Designing a nanobody against a bacterial monooxygenase

The surface covered by the binder is a helical stretch of an antibiotic biosynthesis monooxygenase from Betaproteobacteria, where nonpolar side chains lie among long, charged ones. Every structure and binding effect described here is computed, and however plausible it seems, none has been measured.

The target sequence is: MITATFIFDKKQFDDQFHALDKLIADAARASTDYLGEETWENPTSGRISTVYYWRTEIGLRELMVNPHHLEAKRRYSEWLSGYRVEIAKVLRCYGDGLLSSTVELSEMITTA

The starting binder, a nanobody of 112 residues, is: EVQLVESGGGLVQAGGSLRLSCVASGIDISDILMAWYRQPPGNERDWVATILGSSTYYADSVKGRFTVSRDNAKNTLYLQMNSLEPEDTATYYCWDFDRDIWGQGTLVTVSS

Co-folded model of the target and the binder:
């Protein structure tokens, strides 16, 4: 499992941002590798962190090269006052099962 | 300091071929997302081709005519342009996706 963590400070989001963001989200959800996303906001600074979960790098790479994603990357300064992306391989995932989740994590459970 | 330097542009007749080079310094371009864009005179910058690892992707308008490749030993990105048409006339730029760094561009003029 791969995570892509998009961390940013919002400048402004207009109708063009929302239209482009929807196209990118639709492309991600159409991928069989897409497992979901979680969004966190720092209530003091307003900084947003969205964690995207991918079964394999193949789906993530297909989204990265999607023309709508490339366009958003090119125009980021219109909408963001700063950002970074962290791409990481998840070694294992465990917990008590009590957190509700929009992310399918069954792929991380390994049976011997 | 990270720099991208394009070369290989020039004047060519329709149906001809050119190979563009983008020499990178200050970064290792192996296994990262690199792209070619072009800006026709008086127009916006358009996506041409992307390379990510060993995978390549092309705009419909250039598919089958252009080939993006990478020589890791020379730290150089290439764009092989065949069957050139007058609408291919543009300044061509290479782009480092992660760092949002562009080269200075190289002009390609295709005469009828």
């Amino acid at each position: 499992m791969i995570t892509a963590t998009f961390i940013f400070d919002k400048k402004q989001f207009d109708d063009q941002f929302h239209a482009l963001d929807k196209l990118i989200a639709d492309a991600a959800r159409a991928s069989t590798d897409y497992l979901g996303e979680e969004t966190w906001e720092n209530p003091t600074s307003g900084r947003i962190s969205t964690v995207y979960y991918w079964r394999t790098e193949i789906g993530l790479r297909e989204l990265m090269v999607n023309p709508h994603h490339l366009e958003a990357k090119r125009r980021y300064s219109e909408w963001l006052s700063g950002y970074r992306v962290e791409i990481a391989k998840v070694l294992r995932c465990y917990g008590d099962g009590l957190l509700s989740s929009t992310v399918e994590l069954s792929e991380m459970i390994t049976t011997a | 300091e990270v720099q991208l330097v394009e070369s290989g542009g020039g004047l060519v007749q329709a149906g001809g071929s050119l190979r563009l080079s983008c020499v990178a310094s200050g970064i290792d371009i192996s296994d990262i997302l690199m792209a070619w864009y072009r800006q026709p005179p008086g127009n916006e910058r358009d996506w041409v081709a992307t390379i990510l690892g060993s995978s390549t992707y092309y705009a419909d308008s250039v598919k089958g005519r252009f080939t993006v490749s990478r020589d890791n030993a020379k730290n150089t990105l290439y764009l092989q342009m065949n069957s050139l048409e007058p609408e291919d006339t543009a300044t061509y730029y290479c782009w480092d996706f992660d760092r949002d760094i562009w080269g200075q561009g190289t002009l390609v003029t295709v005469s009828s």

Numbering runs sequentially along each chain, without an antibody scheme. At the start, binder Leu33 in CDR1 touches target Met64, and framework Trp47 touches target Leu70. Binder Thr50, Leu52 and Tyr57 in CDR2 gather around target Val65. In CDR3, binder Trp95 and Phe97 meet target Lys73, and Asp100 meets target Tyr76.

Each trial makes one or more replacements in the binder and is compared with the parent, the best design so far. Replacements are carried forward only when they yield a new parent.

What follows from Leu52 to His, at a CDR2 position touching target Arg61 and Val65? Predicted affinity falls. The histidine keeps Arg61 and reaches Met64 but loses Val65, while binder Trp95 picks up target Leu70. A polar ring is probably a poorer partner than leucine for this largely nonpolar patch.

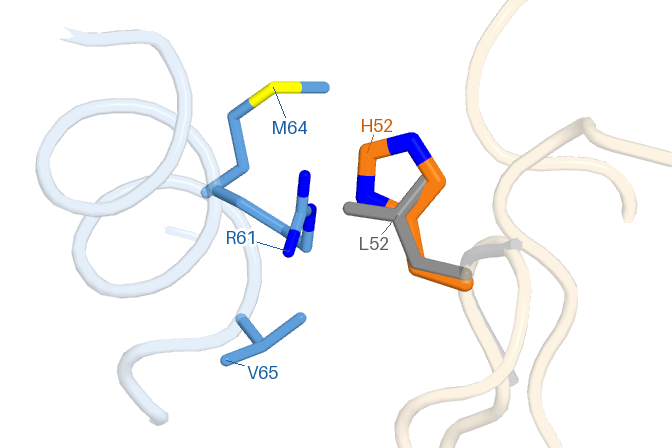
Leu52 to His near target Arg61, Met64 and Val65, with the old side chain gray, the new one orange and target residues blue. These views use one predicted model apiece and draw its polar contacts as dashes; the text counts only contacts that most of the models share.

Does Ser55 to Ala matter, given that this CDR2 serine has no steady contact with the target? The replacement is predicted to be harmless, but it offers no advantage and is not kept. The alanine makes no steady contact either.

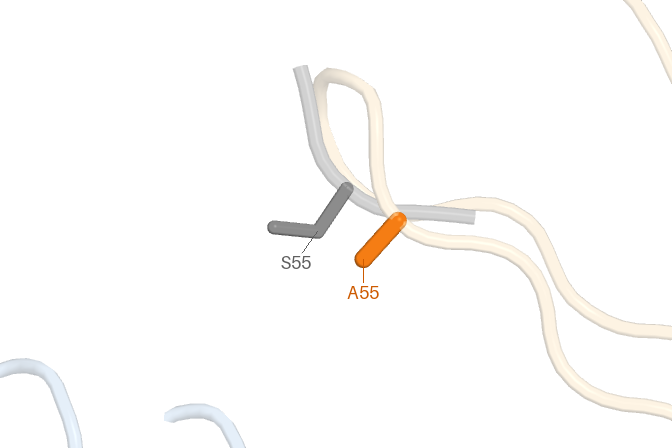
Ser55 to Ala, with no target residue close enough to be drawn.

How does Leu52 to Phe fare against the leucine's contacts with target Arg61 and Val65? It brings a predicted gain and gives the new parent. Phenylalanine keeps both partners and adds Met64, and binder Asp31 forms a salt bridge with Arg61. A broad, nonpolar ring plausibly covers the methionine and the arginine's hydrocarbon stem better than leucine does, without histidine's polarity.

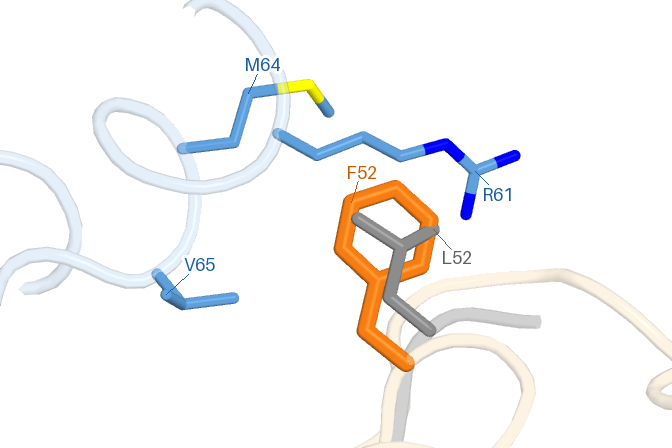
Leu52 to Phe beside target Arg61, Met64 and Val65.

What about Thr50 to Ile, Phe52 to Trp and Phe97 to Met together? Thr50 touches target Val65, and Phe52 touches Arg61, Met64 and Val65. Phe97 lies against target Met64, His69, Leu70 and Lys73, with a backbone hydrogen bond to the lysine. The modelled interaction gets much weaker, and the binder cannot be placed reliably. Crowding in CDR2 or loss of the CDR3 ring could be responsible, but the effects cannot be separated.

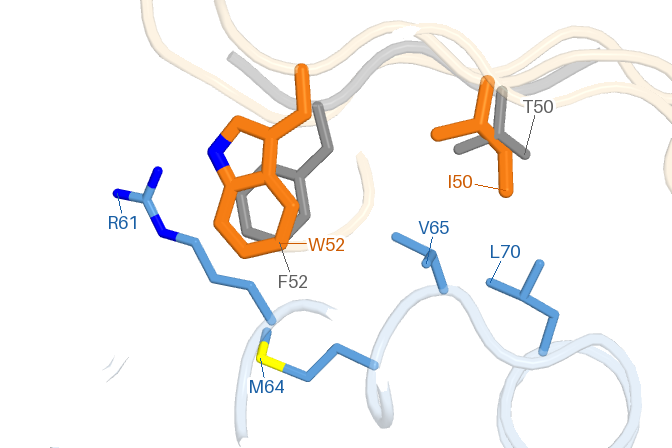
Phe52 to Trp and Thr50 to Ile, with target Arg61, Met64, Val65 and Leu70.

Binder Leu33 now touches target Met64, Val65 and Leu70, and Tyr57 touches Val65. What comes of Leu33 to Phe with Tyr57 to Phe? The result is a large predicted loss, with no dependable model of the complex. A rigid ring may not fit the leucine's space, though the missing tyrosine hydroxyl could also contribute.

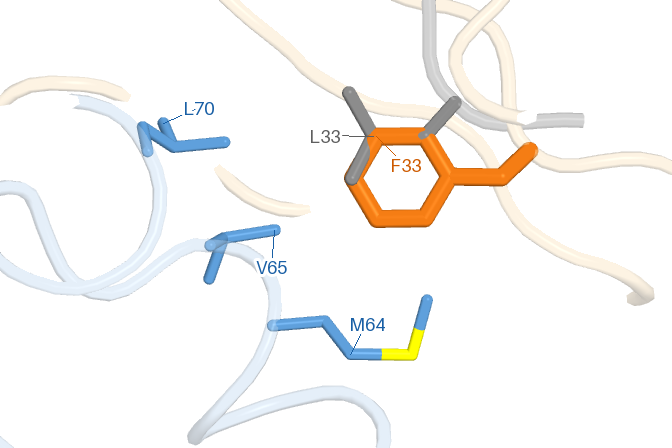
Leu33 to Phe near target Met64, Val65 and Leu70.

What is the effect of Asp98 to Ala, at a CDR3 residue that only grazes target Lys73? It is expected to reduce affinity sharply. Alanine grazes the lysine too, so the contacts do not explain the result. The aspartate might attract the positive charges nearby or help shape its own loop.

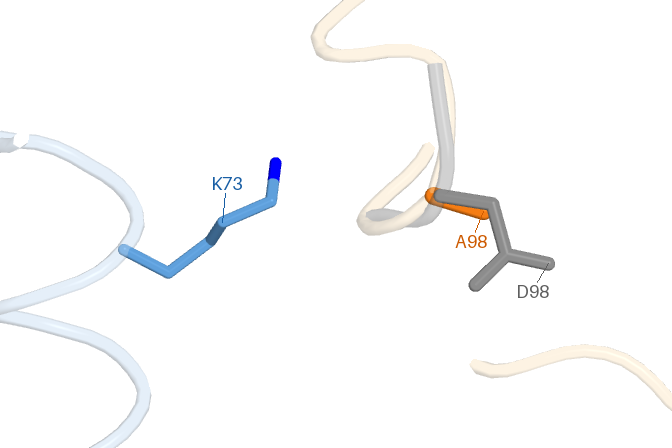
Asp98 to Ala beside target Lys73.

How do Leu33 to Val and Phe97 to Tyr combine? Both old residues touch target Met64 and Leu70, with Leu33 also on Val65 and Phe97 on His69 and Lys73. Predicted affinity falls steeply, and the binder's position becomes uncertain. Valine shortens one nonpolar side chain and tyrosine adds a polar tip to the other, so either could disturb the fit.

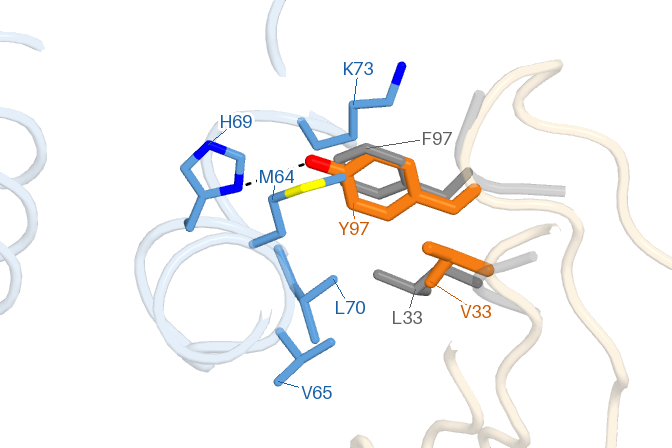
Phe97 to Tyr and Leu33 to Val, with target Met64, Val65, His69, Leu70 and Lys73.

Binder Asp31 pairs with target Arg61, Phe52 covers Arg61, Met64 and Val65, and Asp98 brushes Lys73. What do Asp31 to Glu, Phe52 to Ile and Asp98 to Trp do? The set is predicted to be very harmful, and no trustworthy arrangement emerges. Glutamate preserves the charge, but the set gives up both the ring at 52 and the acid at 98, each of which has mattered on its own.

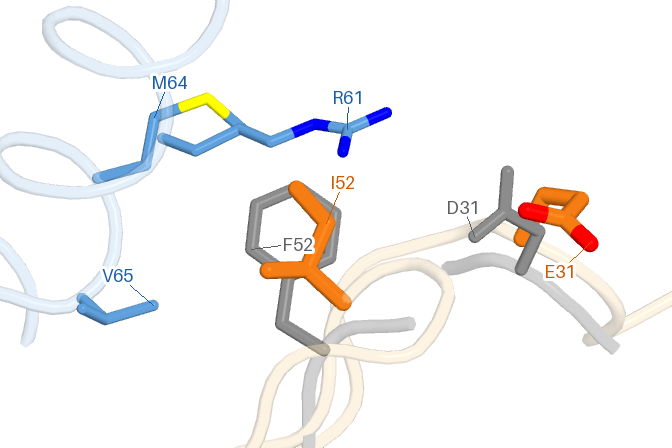
Phe52 to Ile and Asp31 to Glu near target Arg61, Met64 and Val65.

What happens with Phe52 to Leu, Tyr57 to Lys and Phe97 to Tyr? The old CDR2 residues share target Val65, while Phe97 spans Met64, His69, Leu70 and Lys73. A large predicted loss follows, leaving the geometry of the complex unresolved. Restoring leucine undoes an earlier predicted gain, and lysine brings positive charge toward an already basic surface, but neither can be singled out.

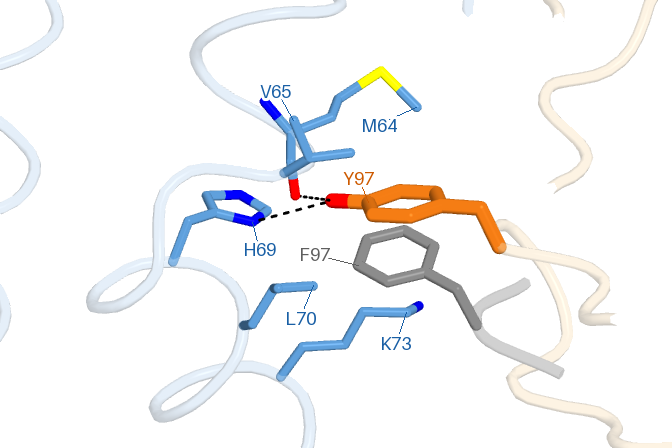
Phe97 to Tyr among target Met64, Val65, His69, Leu70 and Lys73.

Where do Asp31 to Ser, Leu33 to Ile and Phe97 to Tyr lead? They alter the salt bridge to target Arg61 and the side chains that share target Met64 and Leu70. The modelled interaction becomes far weaker. Serine has no steady partner and isoleucine loses Leu70, while tyrosine keeps the old contacts and adds a hydrogen bond to target His69. That bond apparently cannot offset the other changes, and the tyrosine's own effect remains unknown.

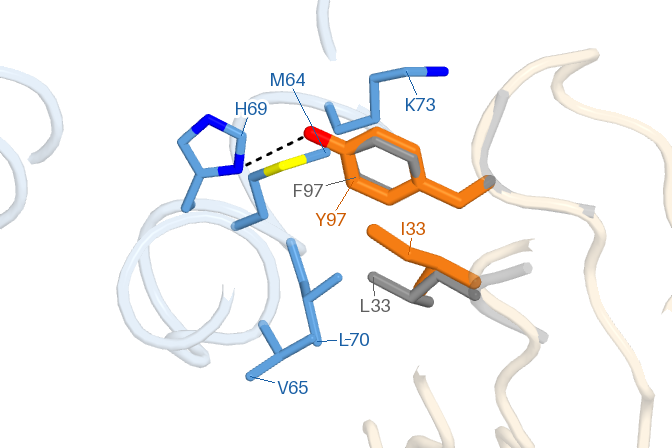
Phe97 to Tyr and Leu33 to Ile, with target Met64, Val65, His69, Leu70 and Lys73.

What does Leu33 to Val do alone, where leucine touches target Met64, Val65 and Leu70? Predicted affinity drops sharply. Valine retains only Val65, although binder Thr50 now meets Leu70. The shorter side chain seems unable to span the patch, which could by itself account for the earlier result with Leu33 to Val and Phe97 to Tyr.

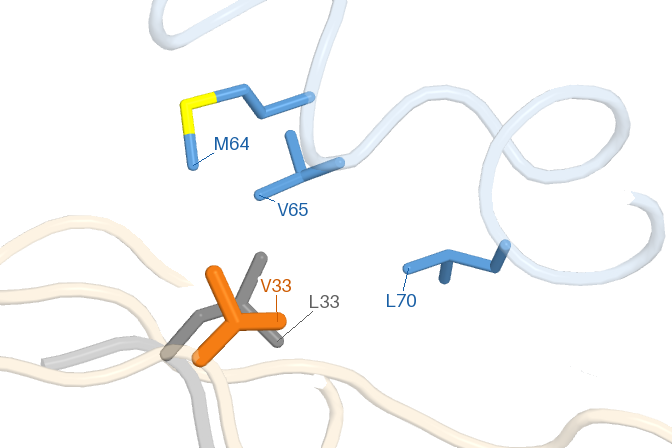
Leu33 to Val near target Met64, Val65 and Leu70.

In CDR2, Thr56 has no steady partner and Tyr57 rests on target Val65. How do Thr56 to Ile and Tyr57 to Ala fare? The pair is expected to enhance affinity, and this design becomes the parent. Alanine still touches Val65, and isoleucine makes no steady contact. Binder Ser55 now reaches target Arg61 and Val65, and Thr50 reaches Leu70, while Phe52 lets go of Val65. Removing the bulky ring may let the loop settle closer, although neither replacement is tested alone.

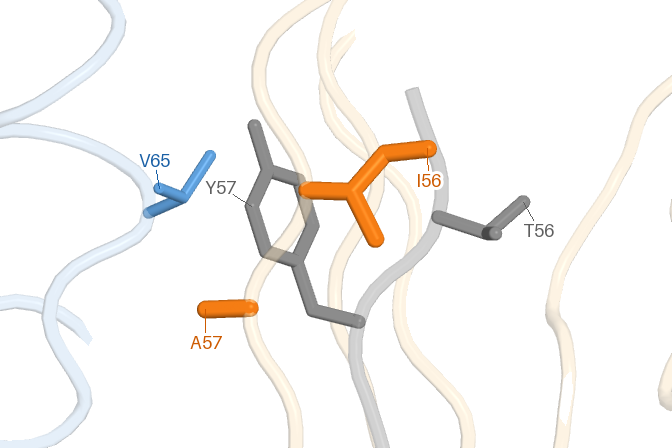
Tyr57 to Ala and Thr56 to Ile, with target Val65.

How does this parent respond to Phe52 to Leu, Ala57 to Asp and Phe97 to Tyr? Phe52 touches target Arg61 and Met64, Ala57 touches Val65, and Phe97 touches Met64, His69 and Lys73. The combination is predicted to be strongly harmful, and the binder finds no convincing placement. Besides the lost ring at 52, a charge against the nonpolar valine is a plausible contributor.

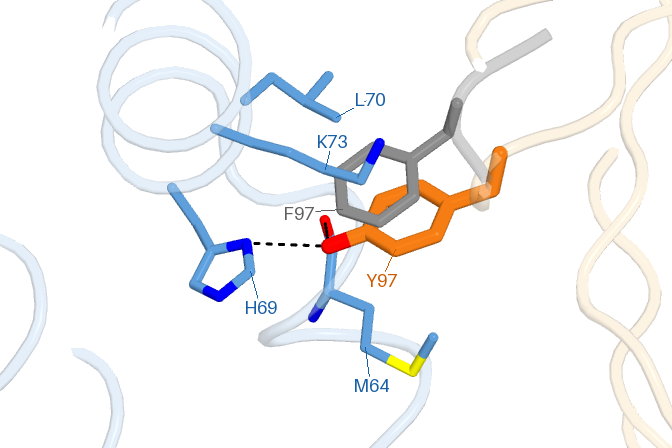
Phe97 to Tyr near target Met64, His69, Leu70 and Lys73.

What results from Leu33 to Met, Ser55 to Met and Phe97 to Ala? In this parent Leu33 touches target Met64, Ser55 touches Arg61, Glu62 and Val65, and Phe97 touches Met64, His69 and Lys73. There is a large predicted loss. Binder Met33 extends to Val65, Leu70 and Lys73, and Met55 keeps the serine's partners. Binder Phe52 regains Val65 as Ala57 loses it, and Asp98 forms a salt bridge with Lys73. Ala97, however, holds only Lys73 and lacks the backbone hydrogen bond. Losing the ring may outweigh all the additions, though the methionines could share the blame.

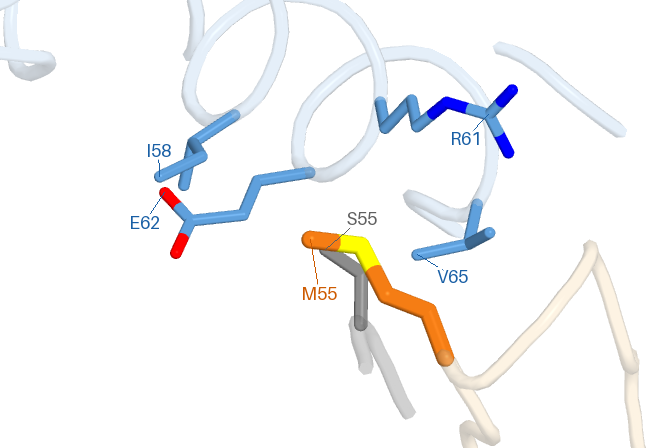
Ser55 to Met beside target Ile58, Arg61, Glu62 and Val65.

What about Phe52 to Asp, where the ring lies against target Arg61 and Met64? The modelled interaction gets weaker. Aspartate forms a salt bridge with Arg61 but gives up Met64. Together with the histidine result, this suggests that nonpolar coverage is worth more here than a polar or charged partner for the arginine.

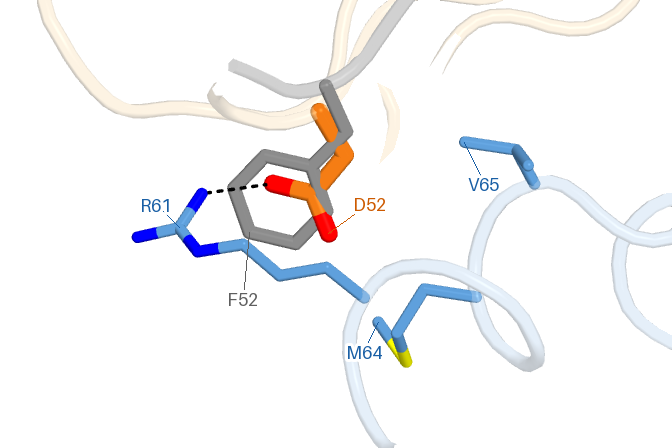
Phe52 to Asp near target Arg61, Met64 and Val65.

Binder Thr50 touches target Val65 and Leu70, Ser54 has no steady partner, and Ser55 touches Arg61, Glu62 and Val65. What follows from Thr50 to Ser, Ser54 to Gly and Ser55 to Ala? Predicted affinity rises, and all three pass into a new parent. Ser50 leaves Leu70 but stays against Val65 and forms a hydrogen bond to its backbone. Ala55 keeps the old contacts, and Gly54 has no steady ones. The new bond or an easier turn at the glycine may help. So may the alanine, since position 55 had not yet reached the target when that replacement was predicted to make no difference.

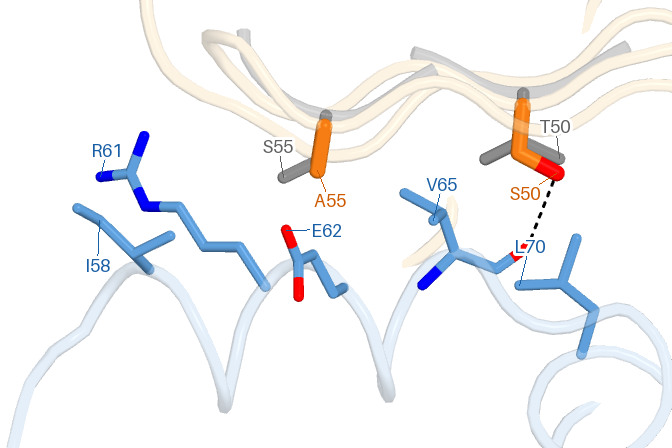
Ser55 to Ala and Thr50 to Ser, with target Ile58, Arg61, Glu62, Val65 and Leu70.

How do Ser50 to Asp, Phe52 to Val and Gly53 to Tyr act together? Ser50 bonds to the backbone of target Val65, Phe52 covers Arg61 and Met64, and Gly53 skims Arg61. They are expected to reduce affinity greatly, and the binder shifts on the target. Asp50 trades Val65 for a salt bridge with Arg61, Val52 keeps only Arg61, and Tyr53 meets target Glu57 and Ile87. Binder Phe97 gains Met64, but Asp31 loses its salt bridge, Leu33 loses Leu70 and framework Tyr37 loses target Arg74. The reshaped loop seems to draw the binder away from a better fit.

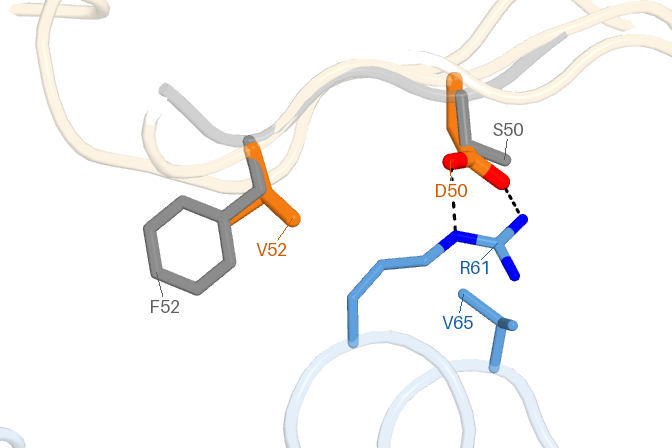
Ser50 to Asp and Phe52 to Val near target Arg61 and Val65, with the old binder laid onto the new pose.

What do Ala35 to Gln and Ile56 to Val do, when CDR1 Ala35 only brushes target Leu70 and CDR2 Ile56 only brushes Val65? Predicted affinity falls a long way, and the complex cannot be modelled with confidence. Such light contacts explain little, though a long, polar glutamine may lack room beside Leu70.

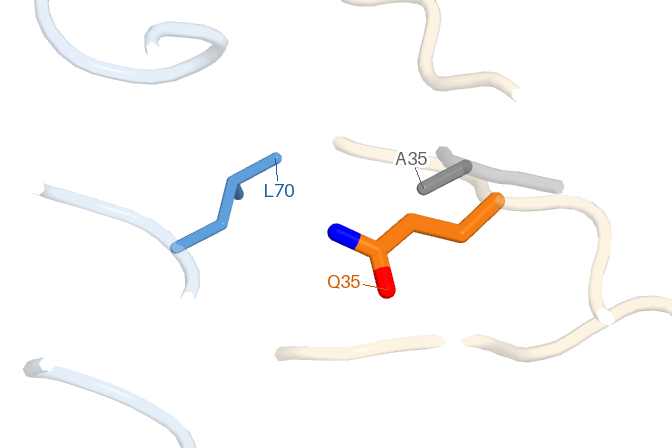
Ala35 to Gln beside target Leu70.

The best design overall carries Thr50 to Ser, Leu52 to Phe, Ser54 to Gly, Ser55 to Ala, Thr56 to Ile and Tyr57 to Ala, all in CDR2. It shows a large predicted gain over the start, with a confidently modelled interface.

Its sequence is: EVQLVESGGGLVQAGGSLRLSCVASGIDISDILMAWYRQPPGNERDWVASIFGGAIAYADSVKGRFTVSRDNAKNTLYLQMNSLEPEDTATYYCWDFDRDIWGQGTLVTVSS

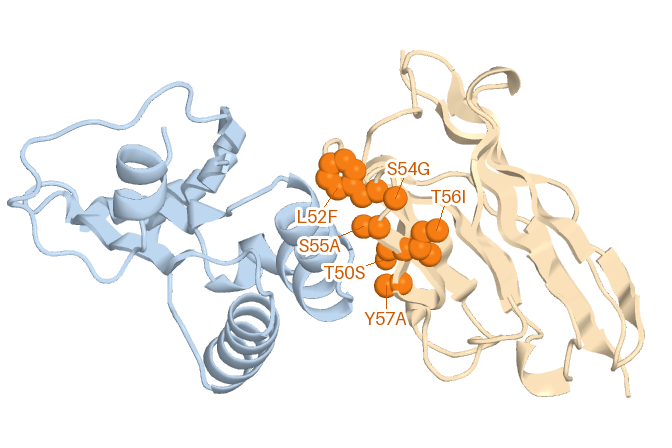
The final complex, with the target pale blue, the binder pale orange and side chains that differ from the start as orange spheres.

The predictions favor a binder that covers target Met64, Val65 and Leu70 with well-fitted nonpolar side chains. The firmest evidence is for phenylalanine at binder position 52, against Arg61 and Met64, and for leucine at 33, long enough to span the patch. Around Val65 they favor small residues, with Ser50 bonding to the backbone and Ala55 and Ala57 lying against the helix, although these arrive only in groups.

Farther along, the favored design keeps Phe97 against target His69, Leu70 and Lys73, and Trp95 against Leu70, Lys73 and Arg74. Framework Tyr37 and Trp102 also meet Arg74, and Trp47 meets target Pro67. Acids suit the edges, with binder Asp31 paired to Arg61 and Asp98 beside Lys73, to which both Asp98 and Phe97 make backbone hydrogen bonds.

The predictions argue against a polar or charged residue at 52, shortening Leu33 and stripping the acid from 98. Replacing Phe97 also looks risky, though it is never tried alone. An added salt bridge or hydrogen bond is not favored when it comes at the expense of the nonpolar fit.